The site on this DUF86 domain-containing protein from Leptospira posed a problem of mixed chemistry. Its helices displayed aromatic rings and a methionine among glutamates, glutamines and a lysine. A binder had to cover the oily side chains while leaving their polar neighbours either a partner or access to water.

The target sequence was: MFAEFLFYCKELEKFIYQNQIQEFEENSQDAFFAEQFLEMIHKESLKIPASEKAKYPKVPWKKIDSFWQEDLARAYEYIDRRALYSICAHEIPRIIKEWK

The starting binder, a nanobody (VHH), was: QVQLVESGGGMVQPGGSLRLSCAASGFTFSDYFMSWVRRAPGKGPEWVSLIRIDGGRAVYADSVKGRFTISRDNAKNTLYLQMNSLKPEDTALYYCARGRIPTISFESDHWGQGTQVTVSS

Here is the predicted structure of the unmutated complex.
Amino acid sequence: MFAEFLFYCKELEKFIYQNQIQEFEENSQDAFFAEQFLEMIHKESLKIPASEKAKYPKVPWKKIDSFWQEDLARAYEYIDRRALYSICAHEIPRIIKEWK
Amino acid sequence: QVQLVESGGGMVQPGGSLRLSCAASGFTFSDYFMSWVRRAPGKGPEWVSLIRIDGGRAVYADSVKGRFTISRDNAKNTLYLQMNSLKPEDTALYYCARGRIPTISFESDHWGQGTQVTVSS
């Protein structure tokens, strides 16, 4: 049930680490790809039943299922690049560890 | 049973335009990221463009930005590449590729046979 969700999480972690990405520049290609990984993670999470999510209470399912709305967008037109990076580089690796 | 068939290549003069098509069958087209990749004579593969699953946003290699436009029609299972202001260095065999991840990686699980684009005077 979590296989596709974890697949995209692990691929995003690999993308950040292996490309040595330390920040997202404005309108960067890296930010575009990272956003797409997060969108796939979000979509796969929405397919997971609440009873299964309850087994992993340390995973921030509410944030994921809202596409990190409170973290990323305070103004409708722009995504907070620092928040985007923190989600991809710090939060996603911590989420993956809940299945280790 | 997965098939990707490229078409629309040909010979054009510098400054000309071509529109490539990629017909997809044997899978749920709207579930995959789609890319164009090209291989010039004597060179390795070069990623050209990737488009979102829903066709909304796209990203391009720096060498083609402003000249090429990728698009997809999920109702027709078809991927397109509009190529304008063509240059001799755009001469290559152009492939469409499908992927599960949105990346420049050449780890696509299926490729078409390619369509040749030749830009020369």

All structures and outcomes described here came from computational models, and none was checked by experiment. Residues were numbered sequentially along each chain, with no antibody scheme. Each variant was built on and compared with the reference, meaning the best design up to that point. The first reference was the starting nanobody, which could not be placed reliably on the target.

The first variant carried L to M at position 50, in CDR2, and predicted binding was essentially unchanged. Methionine is a more flexible hydrophobic residue of about the same size as leucine. Neither version settled into a dependable orientation, so there were no contacts to compare, and L50 stayed.

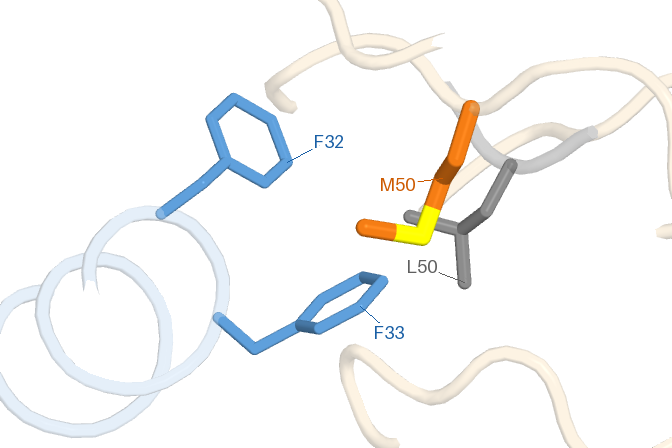
The edit L to M at position 50, with the old side chain in gray, the new one in orange, and target F32 and F33 in blue. Here and below, any dashes link polar atoms that lie close in one sampled model; a bond that most other predictions lack is treated as absent in the text.

With P to F at position 102, in CDR3, predicted affinity fell. The edit exchanged a compact ring that restrains the backbone for a bulky aromatic group. Added bulk or a looser loop could have been responsible, but the placement was uncertain both before and after, so contacts offered no explanation. The proline was kept.

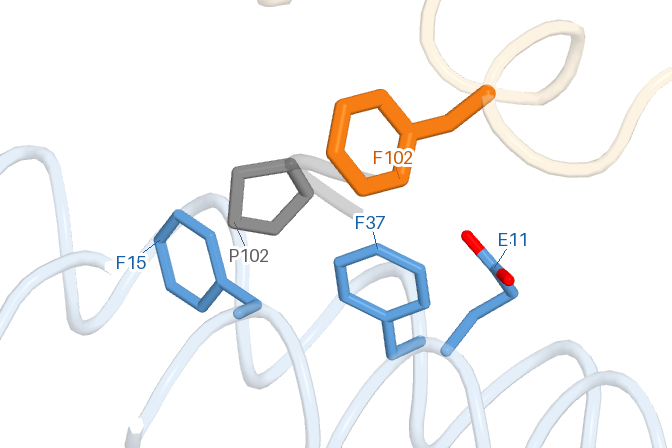
The edit P to F at position 102, with the old binder laid onto the new pose beside target E11, F15 and F37.

The variant with R to G at position 52, in CDR2, was expected to be a much stronger binder. The nanobody now took up a well-defined position, in which G52 only grazed target Q36. Glycine has no side chain to contribute, so the gain probably came from removing the arginine, whose length or charge may have kept the surrounding residues from seating against the helix. This variant became the reference.

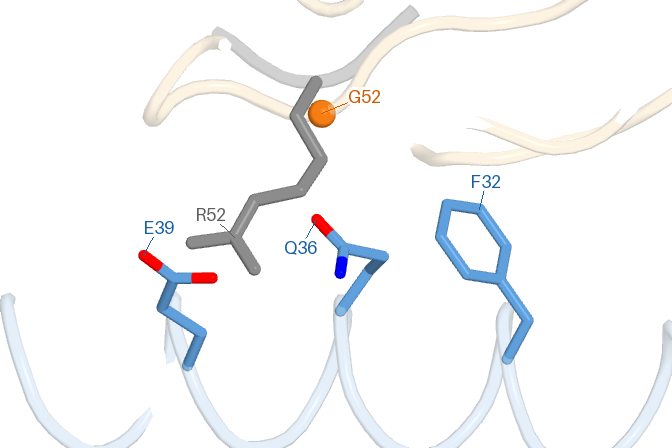
The edit R to G at position 52, shown with target F32, Q36 and E39.

Two edits came together, R to S at position 57 in CDR2 and T to I at position 103 in CDR3, and predicted affinity fell sharply. In the reference, R57 lay against target F32 and E35 and formed a salt bridge with that glutamate, while T103 only brushed target F33. The variant could no longer be positioned with confidence. Serine has neither the reach nor the charge of arginine, which made position 57 the likelier cause, although the two effects were not separated. Both edits were dropped.

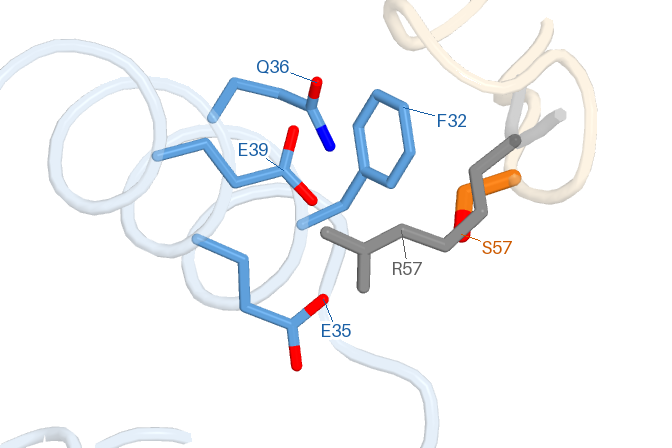
The edit R to S at position 57, shown with target F32, E35, Q36 and E39.

Predicted binding was improved by a pair of CDR2 edits.

Those edits were D to S at position 54 and V to E at position 59. D54 had held a negative charge close to target E39, whereas the neutral S54 formed a hydrogen bond to it. V59 had rested against target Q29, F32 and F33, and E59 stayed against Q29 and F32 only. Nearby, binder I53 gained contact with target K43. Relief of the repulsion between carboxylates was a plausible reason for the gain, but neither edit was tried alone. Both were carried forward.

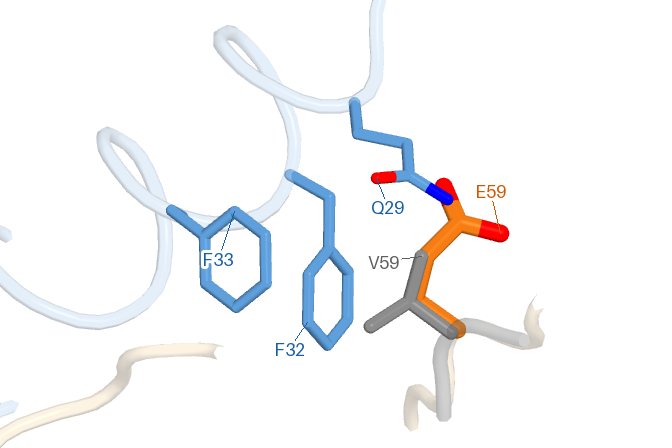
The edit V to E at position 59, shown with target Q29, F32 and F33.

The edit I to K at position 104, in CDR3, was expected to enhance affinity. Isoleucine had leaned on target F33. Lysine preserved that contact and added a hydrogen bond to target Q29, although binder P102 lost its own contact with target F33. Lysine probably suited this spot because its hydrocarbon stem can lie along a ring while its amino group reaches a polar partner. The variant with K104 became the reference.

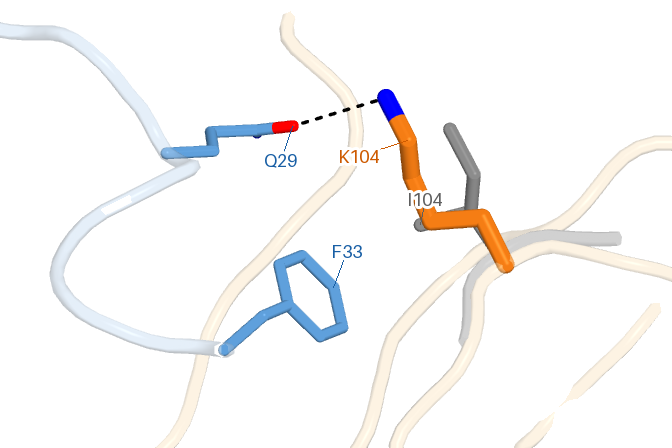
The edit I to K at position 104, shown with target Q29 and F33.

Combining G to H at position 52 in CDR2 with R to H at position 100 in CDR3 greatly reduced predicted binding. R100 had formed a salt bridge with target E4, lain against target F7 and made a backbone hydrogen bond with target Y8. With the two histidines, no trustworthy arrangement of the complex remained. Histidine is shorter than arginine and mostly uncharged, so it was unlikely to sustain the salt bridge. It also returned bulk to position 52, where removing a side chain had helped. Either edit could have done the damage, and neither was kept.

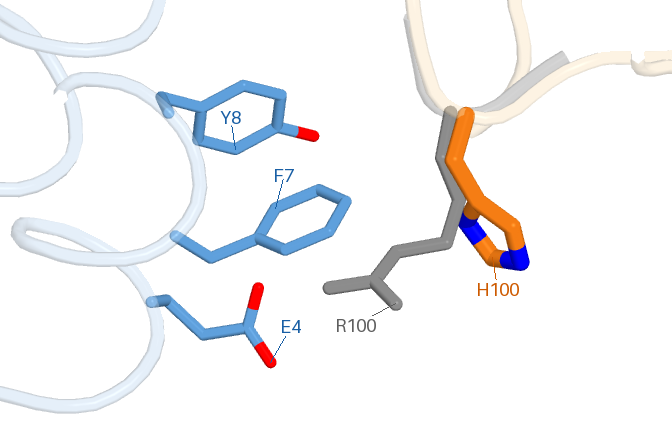
The edit R to H at position 100, shown with target E4, F7 and Y8.

A variant with P to E at position 102 was far inferior by the score. The CDR3 proline had nestled against target Q36 and F37. Glutamate instead lay by target F7 and Y8, hydrogen bonding to the tyrosine, and the nanobody shifted on the target. Binder S30 gained hydrogen bonding and binder D31 a salt bridge, both with target K43. However, binder F33 came away from target Q36 and M40, and binder framework residue W47 left target F33. A carboxylate apparently fitted poorly where the proline had been, and the new polar contacts did not make up for the lost packing. The reference was retained.

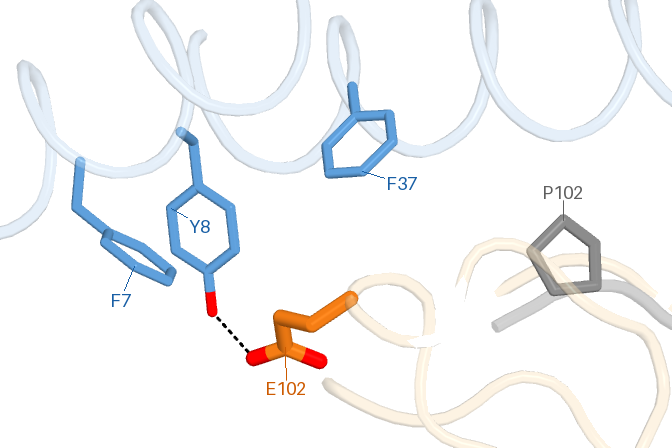
The edit P to E at position 102, with the old binder laid onto the new pose beside target F7, Y8 and F37.

After I to N at position 53, in CDR2, predicted affinity fell steeply. Isoleucine had fitted against target M40 and K43, while asparagine made only glancing contact with them. The two residues are broadly similar in size, which suggested that the methionine and the hydrocarbon part of the lysine needed a nonpolar partner. I53 stayed.

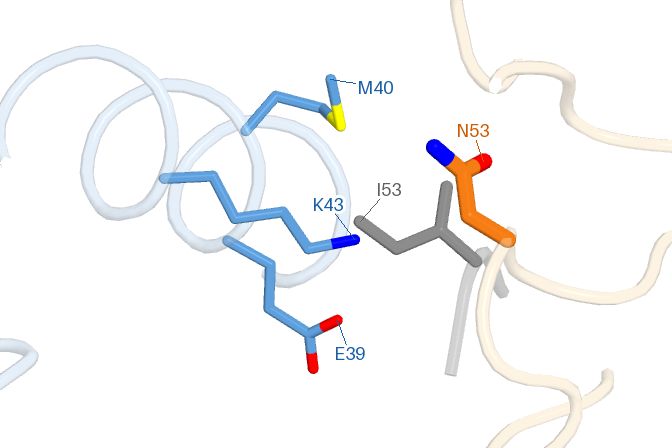
The edit I to N at position 53, shown with target E39, M40 and K43.

The pairing of S to R at position 54 in CDR2 with K to R at position 104 in CDR3 left predicted binding about the same. In this reference S54 only skimmed target E39, whereas R54 lay against it and formed a salt bridge. R104 kept the lysine's contacts with target Q29 and F33 and added a salt bridge to target D30. Binder D31 also paired with target K43. The added ion pairs brought no net benefit, perhaps because ordering long side chains and stripping water from charges offset the attraction. The edits were not adopted.

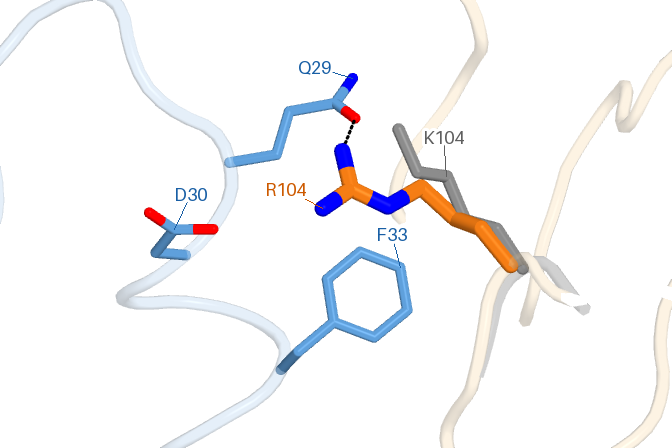
The edit K to R at position 104, shown with target Q29, D30 and F33.

With F to I at position 33, in CDR1, the nanobody was expected to be a much weaker binder. Its phenylalanine had spanned target Q36 and M40, and isoleucine reached only M40. Binder D31, S54 and R57 gained contacts with target K43, E39 and E35, respectively, without rescuing the variant. Hydrophobic character alone seemed insufficient here without the breadth of a flat ring. The edit was discarded.

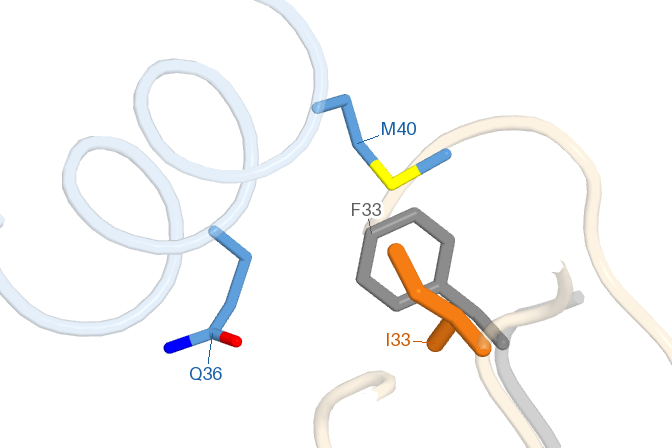
The edit F to I at binder position 33, shown with target Q36 and M40.

The edit G to Y at position 56, in CDR2, made no appreciable difference to predicted affinity. Neither residue held a persistent contact with the target. The position apparently had room for a large ring but gave it nothing steady to rest on, and the reference kept G56.

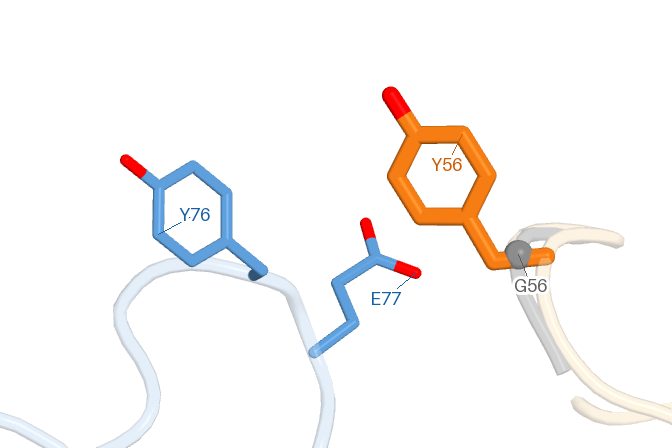
The edit G to Y at position 56, shown with target Y76 and E77.

Together, F to Y at position 33 in CDR1 and L to Y at position 50 in CDR2 were expected to reduce affinity greatly. Y50 extended the leucine's contact with target F32 to include target F33. Binder Y33, however, scarcely met target Q36 and no longer reached M40. Binder W47, I53 and E59 lost contact with target F33, K43 and Q29, respectively, while new polar links formed to target K43 and E39. The larger side chains may have propped part of the interface apart. Neither edit was carried forward.

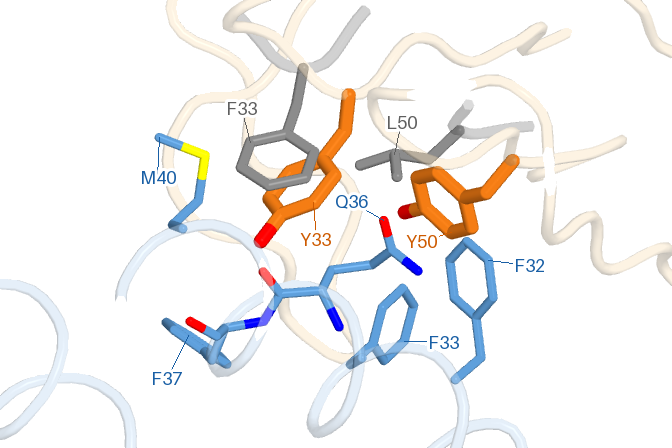
The edits L to Y at position 50 and F to Y at position 33, shown with target F32, F33, Q36, F37 and M40.

For F to H at position 33, predicted binding was reduced. Like phenylalanine, histidine lay against both target Q36 and M40. Binder D31 gained a salt bridge with target K43, while binder I101 lost contact with target Y8. The penalty was milder than with isoleucine, consistent with a flat ring being useful, but a smaller and more polar ring was probably a poorer partner for methionine. The phenylalanine remained.

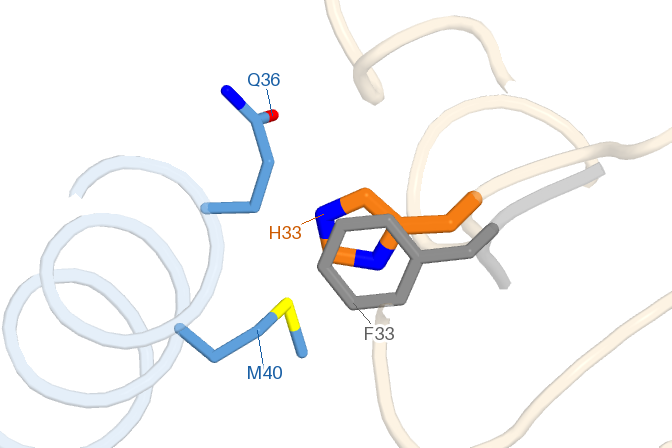
The edit F to H at binder position 33, shown with target Q36 and M40.

On its own, F to Y at position 33 gave a variant that was inferior by the score. Tyrosine maintained the contacts with target Q36 and M40 and added a hydrogen bond to the backbone of Q36, but binder I53 parted from target K43. Accommodating the hydroxyl may have cost more than the bond returned, and the edit was not kept. The loss was smaller than when Y50 accompanied it, implying that Y50 had added to the harm in that pair.

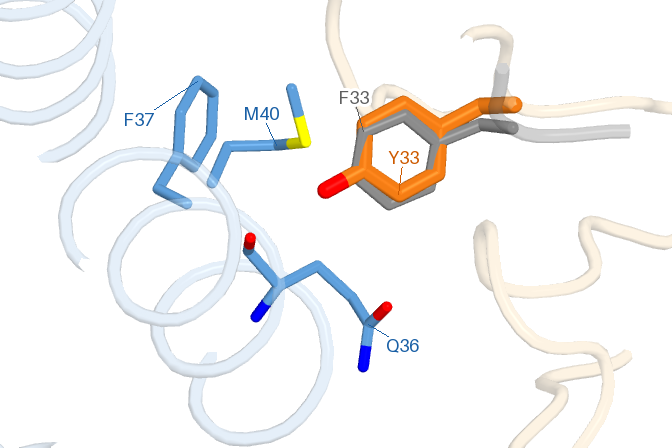
The edit F to Y at binder position 33, shown with target Q36, F37 and M40.

With R to L at position 57, in CDR2, predicted affinity fell. Leucine still rested on target F32, but the salt bridge to target E35 was gone. This suggested that arginine served two roles, covering the aromatic ring and pairing with the acid, of which leucine could fill only the first. R57 was retained.

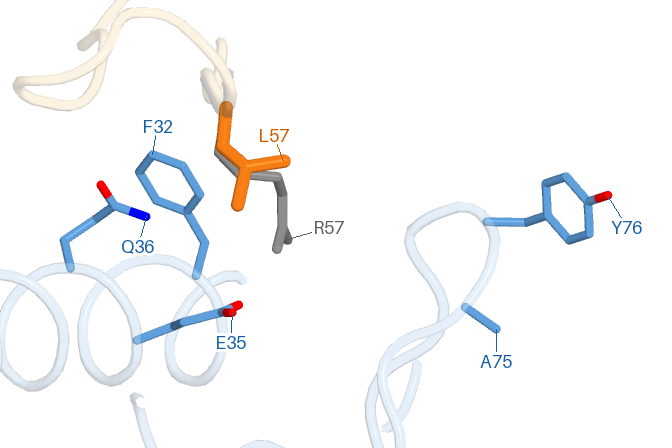
The edit R to L at position 57, shown with target F32, E35, Q36, A75 and Y76.

The best design overall carried R to G at position 52, D to S at position 54, V to E at position 59 and I to K at position 104. It had a confidently modelled interface and was expected to be a much stronger binder than the start.

Its sequence was: QVQLVESGGGMVQPGGSLRLSCAASGFTFSDYFMSWVRRAPGKGPEWVSLIGISGGRAEYADSVKGRFTISRDNAKNTLYLQMNSLKPEDTALYYCARGRIPTKSFESDHWGQGTQVTVSS

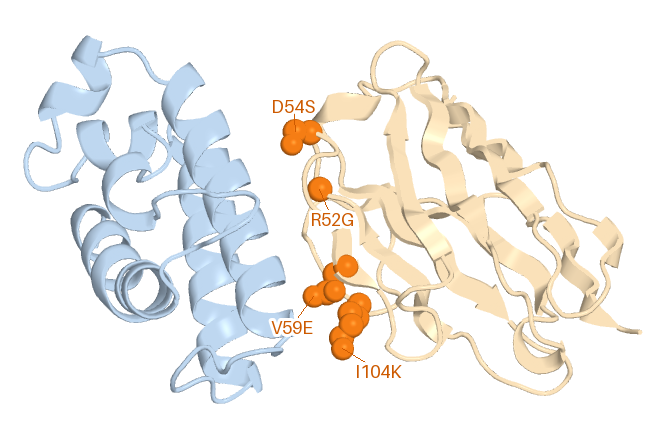
The whole final complex, with the target in pale blue, the binder in pale orange and the side chains that differ from the start as orange spheres.

Against this target, the predictions favored a closely fitted nonpolar centre. Binder F33 covered target Q36 and M40, I53 met target M40 and K43, and P102 sat against target Q36 and F37. Binder L50 lay on target F32, W47 on target F33, and I101 among target F7, Y8, E11 and F37, although W47 and I101 were never varied. Around this centre, the models favored long, positively charged side chains that could touch a ring and also reach a polar group: R57 with target F32 and E35, K104 with target F33 and Q29, and probably R100 with target F7 and E4. Binder E59 and the backbone of Y60 also engaged target Q29.

The largest predicted gain came from glycine in place of arginine at position 52, and avoiding an acid at position 54, beside target E39, probably helped as well. The predictions argued against bulk at position 52, a polar replacement at 53 or 102, loss of the charge at 57, and any tested departure from phenylalanine at 33. Extra salt bridges and hydrogen bonds did not restore predicted affinity when the central packing was disturbed.